# Designing an antibody Fv against a lactose/cellobiose transporter subunit

The target was PTS lactose/cellobiose transporter subunit IIA from Lentilactobacillus: MKDAELNQISMTMLSQAGKAKKNIQEALVVMEQSEADADRVAEYLGNAHEALVEAHKAQNRAIKHSDTLTYSLLFTHAQDTLMNTEEGLFLVQHFIKIINNKLK

The starting Fv, numbered sequentially along its heavy (H:) and light (L:) chains, with target residues left unprefixed: VH: EVQLVESGGGLVKPGGSLKLSCAASGFTFSSYYMSWVRQTPEKRLEWVAMIKDNGDATYYPDSVKGRFTISRDNAKNTLYLQMSSLRSEDTAMYYCARSLGPYSFEYWGQGTLVTVSA VL: DIQMTQSPASQSASLGESVTITCLASQTIISYLAWYQQKPGKSPQLLIYAAKRLDDGVPSRFSGSGSGTKFSFKISSLQAEDFVSYYCQQSMLGEITFGGGTKLEIK

Predicted starting complex, target first:
């Protein structure tokens, strides 16, 4: 895989992870309100989910030829960012479930 | 090309144990969440286990929690499922799957049959 | 657990027709839904993720829609190879459950 293509894939992954992170933040801002709009929260979390799936698709383009893939600090950073953002979404979803079921 | 080849299935009595293996090739195994999904004789699909790309988190449904253990050896490109305290309802075709993050299963192996019968 | 109720369990149709399969979730799953095709004797194959996104190489006659609790999967202009089984799958909160499946049969 050419370095320029790997860099473009890495930037796509980072852009999508960034979009997901922003949408998670917006969902949390809505939830901080005393009369949180559940539909707005769901919309923001859906946007985050879609962005993370697109980031995984971009990652797949890079790693399907893994035995010829050269080391890239940018790609490594993109993979770490994607995984960290994913863990963030997972935790937020669990906290929402806990709040709805146990801390009303 | 992505290949996932399961092995280790067979006939076992209730209460018994089996360890399934899945040999992966054609992709960077260590970069993917991996899963086991089974299909019962009634053709119902059931997710059984998921493991994070580096192996530091595992996930199970309540139906197998405490009885099944998923693990991976990234150096050998191999996924495992240790099954214990097997029951007749665990009879199924067991598929190894490459996950698309924690969300879906984009590639599946051909499966290995586990039959639990007295 | 989030239960997925998939309907119909079986459906007959003719070549060139369109069919719609529905999945209902017992609680909101936002858009955390995938659709799979399974040919006889083969493992399932991913068709759609995130409720509406086609996986690479999937023909455009397949589509998905819906959000929240109700999701639809449509095949337009049915081809002979489409008369197989289909499953929905949700992935909210690290819990993964499948619908009961729909077998599509040629009239």
């Amino acid at each position: 895989m050419k370095d320029a293509e790997l860099n473009q894939i890495s930037m796509t992954m980072l852009s999508q992870a960034g979009k997901a992170k922003k949408n998670i933040q917006e969902a949390l801002v809505v939830m901080e309100q005393s009369e949180a709009d559940a539909d707005r929260v769901a919309e923001y979390l859906g946007n985050a989910h879609e962005a993370l799936v697109e980031a995984h698709k971009a990652q797949n383009r890079a790693i399907k030829h893994s035995d010829t893939l050269t080391y890239s600090l940018l790609f490594t950073h993109a993979q770490d960012t994607l995984m960290n953002t994913e863990e963030g979404l997972f935790l937020v979803q669990h906290f929402i479930k806990i709040i709805n079921n146990k801390l009303k | 090309e992505v290949q996932l080849v399961e092995s280790g299935g067979g006939l076992v009595k209730p209460g018994g144990s089996l360890k399934l293996s899945c040999a992966a090739s054609g992709f960077t195994f260590s970069s993917y969440y991996m899963s086991w999904v089974r299909q019962t004789p009634e053709k119902r699909l059931e997710w059984v286990a998921m493991i994070k790309d580096n192996g530091d988190a595992t996930y199970y449904p309540d139906s197998v929690k405490g009885r099944f253990t998923i693990s991976r050896d990234n150096a050998k490109n191999t996924l495992y499922l240790q099954m214990s305290s097997l029951r007749s309802e665990d009879t199924a075709m067991y598929y190894c799957a490459r996950s698309l993050g924690p969300y879906s299963f984009e590639y599946w192996g051909q499966g290995t049959l586990v039959t639990v019968s007295a | 657990d989030i239960q997925m109720t998939q309907s119909p369990a079986s459906q007959s149709a003719s070549l060139g027709e369109s069919v719609t399969i529905t999945c209902l979730a017992s609680q909101t799953i936002i858009s955390y839904l995938a659709w799979y095709q399974q040919k006889p004797g083969k493992s399932p194959q991913l068709l759609i993720y995130a409720a509406k996104r086609l996986d690479d190489g999937v023909p455009s006659r397949f589509s998905g829609s819906g959000s929240g609790t109700k999701f639809s999967f449509k095949i337009s202009s049915l081809q002979a190879e489409d008369f197989v089984s289909y499953y929905c799958q949700q992935s909210m909160l690290g819990e993964i459950t499948f619908g009961g499946g729909t077998k599509l049969e040629i009239k």

Every structure and every effect on binding described here was computed, and none was measured.

## Trial 1: H:Y32F

We began with H:Y32F in CDR-H1, and predicted affinity was lower. The tyrosine had formed a hydrogen bond with target N60 while resting against N60 and I63. With phenylalanine, the model could not place the antibody reliably. The ring was still there and only the hydroxyl was gone, so the polar link to N60 probably mattered. The parent sequence, our best design so far, stayed as it was.

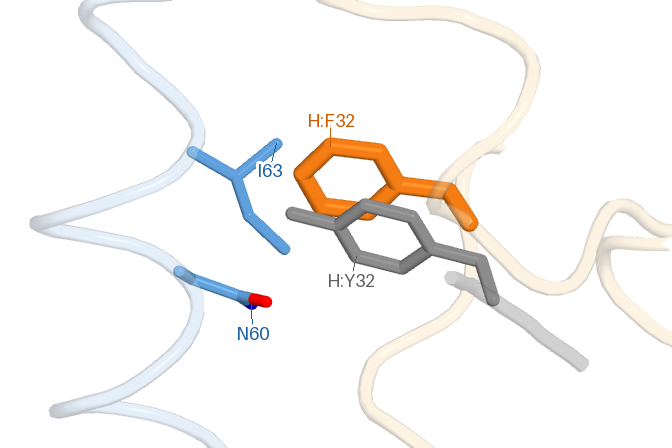
H:Y32F is shown with target N60 and I63; in the close-ups, the old side chain is gray, the new one orange and the target's residues blue. Dashes in these pictures mark polar contacts in a single prediction; the text counts only contacts that most of the models share.

## Trial 2: H:L100Y, H:G101Y and L:Y32L

Next came H:L100Y and H:G101Y in CDR-H3, with L:Y32L in CDR-L1, and the variant was predicted to bind more weakly. In the parent sequence, H:L100 lay against V53, H56 and K57, while H:G101 only grazed H56 and E86. L:Y32 leaned on H49 and Q93 and hydrogen-bonded to Q93.

No dependable pose emerged. Adjacent new rings may have crowded the heavy-chain loop, and leucine could not supply the light-chain tyrosine's hydrogen bond, but this trial could not separate those effects. All three mutations were dropped.

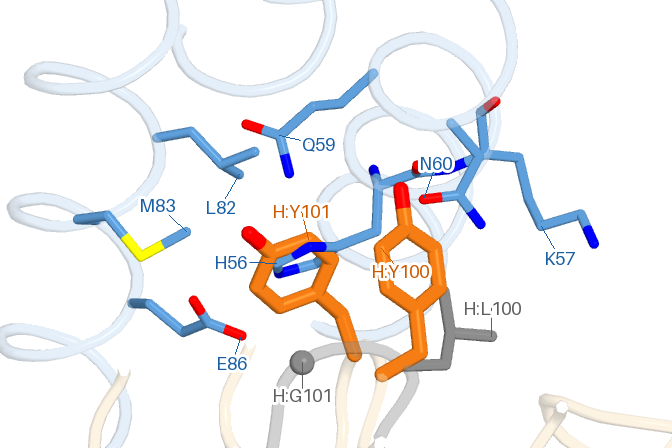
H:L100Y and H:G101Y are shown with the variant laid onto the earlier design's pose, beside target H56, K57, Q59, N60, L82, M83 and E86.

## Trial 3: H:L100Y

On its own, H:L100Y was predicted to impair binding. Once again the pose was uncertain, so this mutation was enough to cause trouble without the other two. Leucine had sat among V53, H56 and K57, along one face of a target helix. A longer, rigid, flat side chain presumably fitted that space poorly, and we kept the leucine.

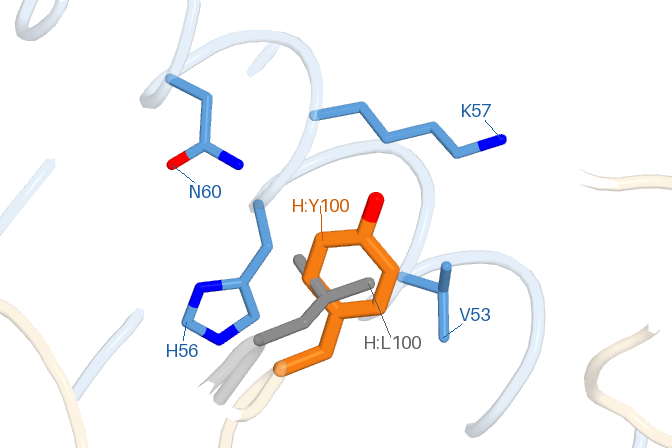
H:L100Y is shown with target V53, H56, K57 and N60.

## Trial 4: L:D55E

L:D55E, in CDR-L2, came out behind in the prediction. The aspartate had made a salt bridge with K57, a lysine also engaged by neighboring L:D56. Glutamate kept the negative charge but added a methylene group, and the model no longer settled on a convincing complex. So the position of the charge seemed to matter, and the aspartate stayed.

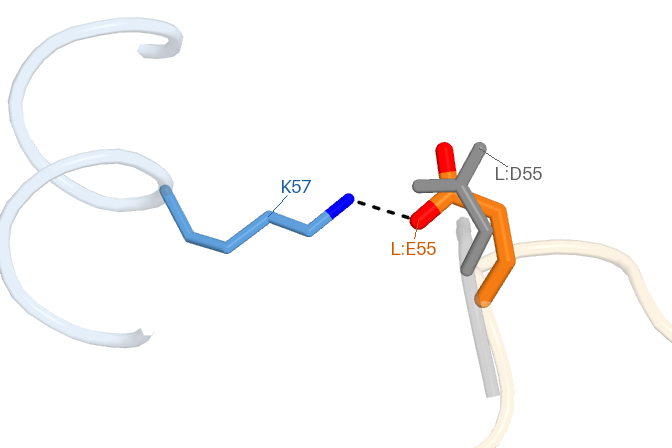
L:D55E is shown with target K57.

## Trial 5: L:L93Y

With L:L93Y in CDR-L3, predicted affinity was essentially unchanged. Leucine had nestled against Q93, H94 and K97, with a backbone hydrogen bond to H94. Tyrosine kept that bond and the packing with Q93 and K97, but gave up the packing with H94.

Elsewhere, H:T28 met I63 and L:R53 settled against E50, while L:S31 lost its hydrogen bond to H49. These shifts may have canceled out, and a backbone bond can often survive a change of side chain. The mutation was not adopted.

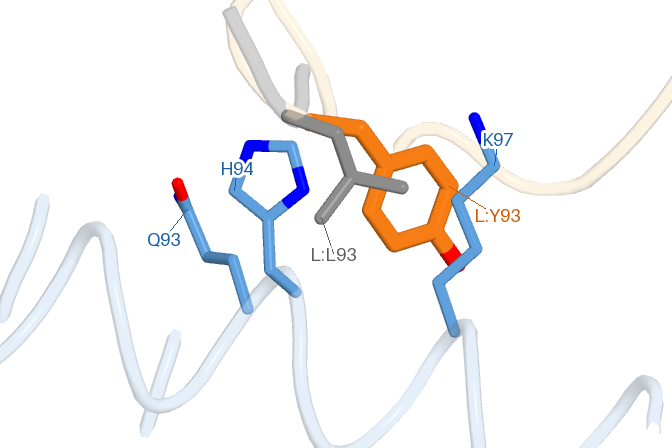
L:L93Y is shown with target Q93, H94 and K97.

## Trial 6: H:S104Y

H:S104Y, in CDR-H3, was predicted to bind far more tightly. The serine had made no lasting contact with the target. Tyrosine reached across to hydrogen-bond with H49 and pack against both H49 and V53, a sensible pairing of a polar-tipped ring with a partly polar, partly hydrophobic patch.

The surroundings changed too. H:E106 gained a salt bridge with K57, and H:T28 and L:R53 gained packing with I63 and E50, respectively. Meanwhile, L:S31 lost its bond to H49 and L:Y32 its packing with Q93. The benefit belonged to this one mutation, though it may have come partly from the wider adjustment. This variant became the parent sequence.

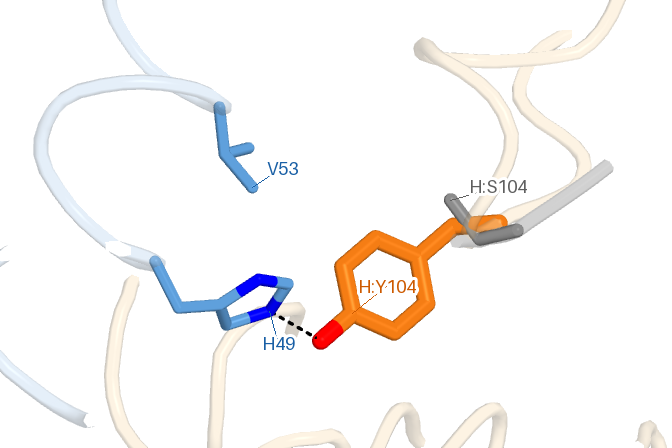
H:S104Y is shown with target H49 and V53.

## Trial 7: L:K52N

Back in CDR-L2, L:K52N was predicted to destabilize the complex. The lysine had only brushed E50, and asparagine made no persistent contact at all. So faint a contact hardly explained the result, although a positive charge near an acidic patch can help without forming a salt bridge. We retained the lysine.

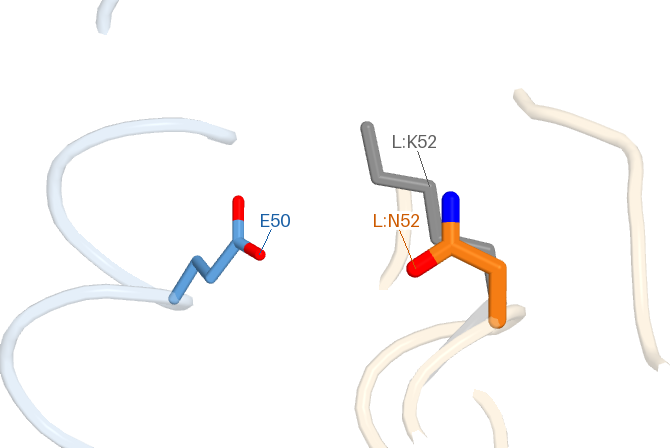
L:K52N is shown with target E50.

## Trial 8: H:E106D

The CDR-H3 mutation H:E106D left predicted binding about where it was. Glutamate had formed a salt bridge with K57 and a hydrogen bond with N60, and the shorter aspartate held neither. Why did that cost so little? Perhaps other binder residues already served both partners well enough. With nothing gained, the parent sequence kept its glutamate.

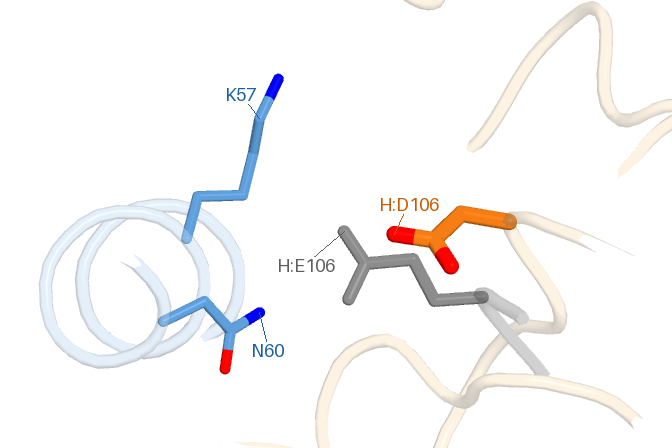
H:E106D is shown with target K57 and N60.

## Trial 9: H:D53Q, L:R53K and L:G94R

The combination of H:D53Q in CDR-H2, L:R53K in CDR-L2 and L:G94R in CDR-L3 came out ahead in the prediction. H:Q53, like the aspartate before it, just skimmed M83. L:R53 had made salt bridges with E50 and E54 and packed against E50, whereas lysine only lightly touched those glutamates. H:Y104 also lost its packing with V53.

The new contacts came from L:R94. Where glycine had scarcely reached F90, arginine packed against it, formed a salt bridge with E87 and hydrogen-bonded to the backbone of E86. A long side chain with a positive tip suited an aromatic surface bordered by acids. That made it the likeliest contributor, but it was never tested alone. All three mutations entered the parent sequence.

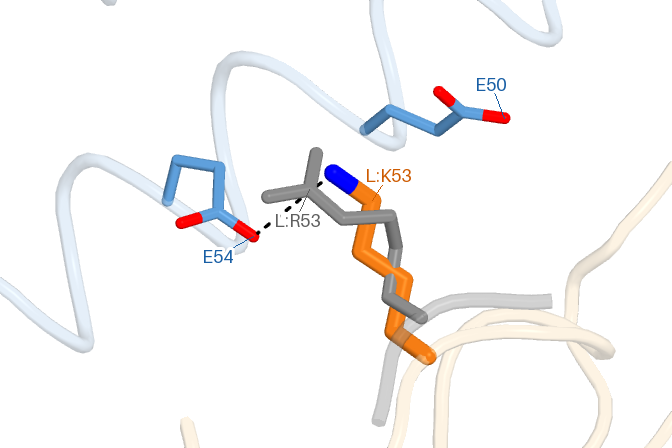
L:R53K is shown with target E50 and E54.

## Trial 10: H:T28I, L:A50R and L:K53I

For H:T28I in CDR-H1, together with L:A50R and L:K53I in CDR-L2, predicted affinity was much lower. H:T28 had packed against I63 and shared a backbone-to-backbone hydrogen bond with it. Isoleucine lost that bond while packing with I63 and L69. L:A50 had been at the fringe of H49 and E50; arginine pressed against both and against G46, adding a salt bridge with E50 and a hydrogen bond to the G46 backbone. L:I53 removed a positive charge near E50 and E54, and only grazed E50.

Farther away, H:S31 gained a backbone hydrogen bond to Q59, but H:Y103 lost both its hydrogen bond and its packing with E86. The new contacts may have come at the expense of the central fit. No single mutation could be blamed, and none was kept.

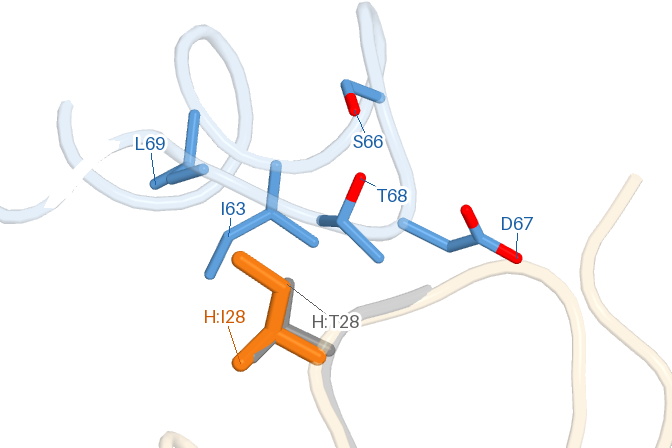
H:T28I is shown with target I63, S66, D67, T68 and L69.

## Trial 11: L:I30D

L:I30D, in CDR-L1, made no real difference to predicted affinity. Isoleucine had rested on L45, while aspartate made only glancing contact with A42 and Q93. H:S31 again picked up a backbone hydrogen bond to Q59. Since a charged residue could replace a hydrophobic one, the L45 contact probably contributed little. The parent sequence was unchanged.

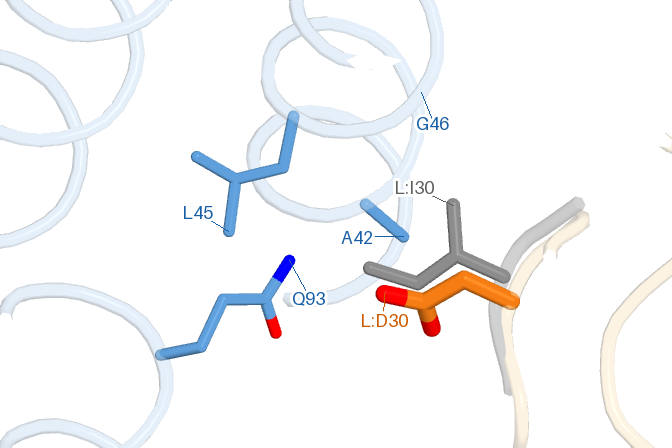
L:I30D is shown with target A42, L45, G46 and Q93.

## Trial 12: L:Y32H

In the same loop, L:Y32H came out level in the prediction. Histidine preserved the tyrosine's packing with H49 and its hydrogen bond to Q93, losing only the packing with Q93. A smaller ring that could still hydrogen-bond was apparently sufficient. It offered no advantage, so tyrosine remained.

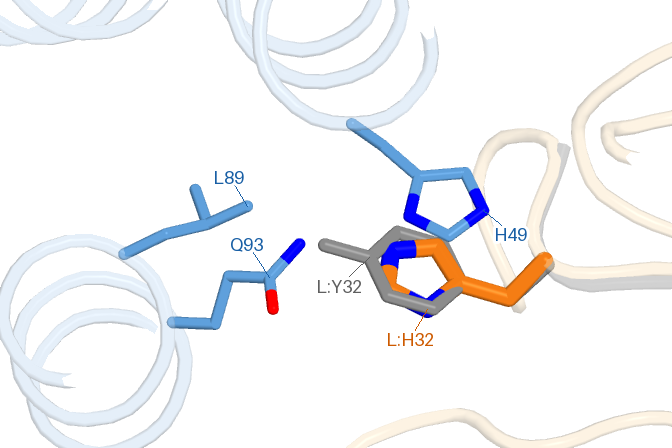
L:Y32H is shown with target H49, L89 and Q93.

## Trial 13: H:S99N, H:Y104T and L:I30T

H:S99N and H:Y104T in CDR-H3, combined with L:I30T in CDR-L1, were predicted to bind about as tightly as the parent sequence. Neither serine nor asparagine at H:99 engaged the target consistently. H:T104 gave up the tyrosine's hydrogen bond and packing with H49, and L:T30 traded packing on L45 for a faint touch of A42.

After trial 6, this was surprising, and the contacts did not explain it. The mutations from trial 9 may have made the tyrosine less necessary, or the accompanying changes may have compensated. We carried none of these forward.

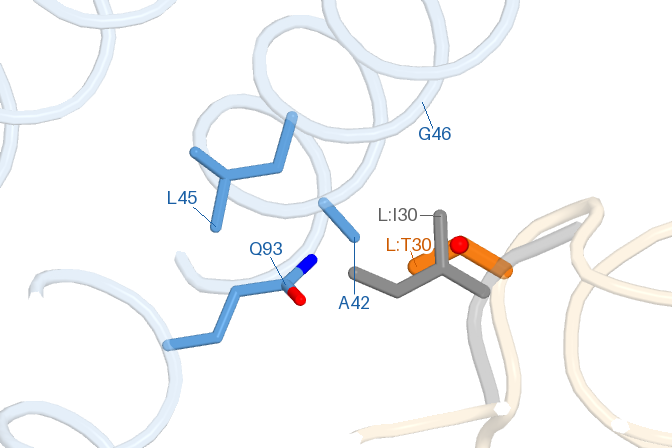
L:I30T is shown with target A42, L45, G46 and Q93.

## Trial 14: L:I30F

L:I30F was predicted to weaken binding. Phenylalanine kept the isoleucine's packing with L45 and extended it to A42 and Q93, so more contact did not mean a better design. Aspartate and, in combination, threonine had both been tolerated here, which suggested that bulk was the problem. Isoleucine stayed.

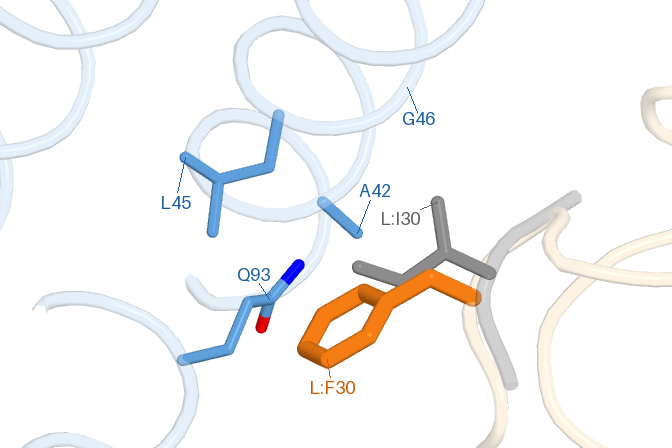
L:I30F is shown with target A42, L45, G46 and Q93.

## Trial 15: L:M92L

L:M92L, in CDR-L3, was predicted to improve binding. Methionine had packed against Q93, whereas leucine only just reached it, so the direct contacts did not account for the gain. The less flexible side chain might have helped to steady the loop. This variant became the parent sequence.

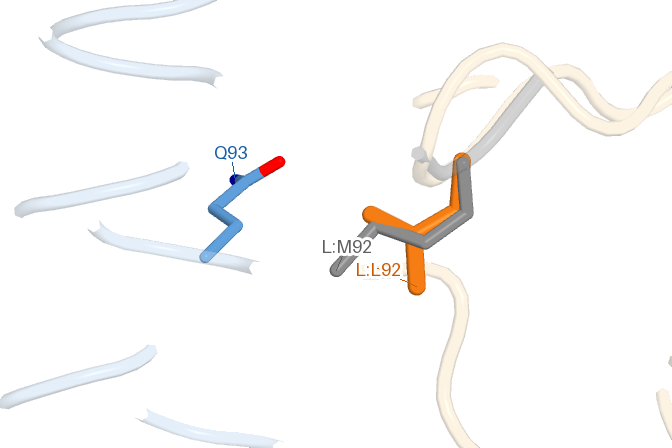
L:M92L is shown with target Q93.

## What the predictions favor

The best design overall carried H:D53Q, H:S104Y, L:R53K, L:M92L and L:G94R. It came out far ahead of the start in the prediction, with a confidently modelled interface.

Its sequence was: VH: EVQLVESGGGLVKPGGSLKLSCAASGFTFSSYYMSWVRQTPEKRLEWVAMIKQNGDATYYPDSVKGRFTISRDNAKNTLYLQMSSLRSEDTAMYYCARSLGPYYFEYWGQGTLVTVSA VL: DIQMTQSPASQSASLGESVTITCLASQTIISYLAWYQQKPGKSPQLLIYAAKKLDDGVPSRFSGSGSGTKFSFKISSLQAEDFVSYYCQQSLLREITFGGGTKLEIK

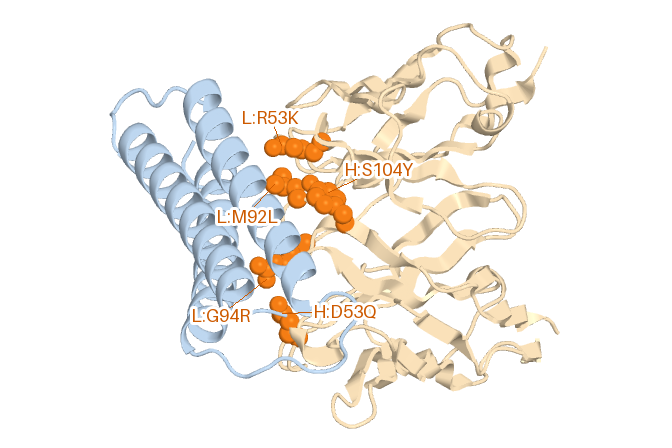
The whole final complex is shown with the target in pale blue, the binder in pale orange and the side chains that differ from the start as orange spheres.

The interface centered on the target helix running from H49 to I63. Here the predictions favored leucine at H:100 against V53, H56 and K57, a hydroxyl-bearing ring at H:32 for N60, and a short acid at L:55 for K57. H:Y103, H:Y104 and L:Y49 supplied aromatic packing and hydrogen bonds along this stretch. Tyrosine at H:104 brought a large predicted gain, although it later proved replaceable in one combination.

The target's acidic patches appeared to favor positive partners: L:K52 near E50, L:K53 at E54, and H:K52 and L:R94 at E87, with the arginine also covering F90. Near Q93, the predictions accepted either tyrosine or histidine at L:32 and preferred leucine to methionine at L:92.

The predictions argued against bulky rings at H:100 and L:30, a longer acid at L:55, and the loss of the H:Y32 hydroxyl or the L:K52 charge. They also cautioned against adding contacts at the edges when H:Y103 lost its hold on E86 in exchange.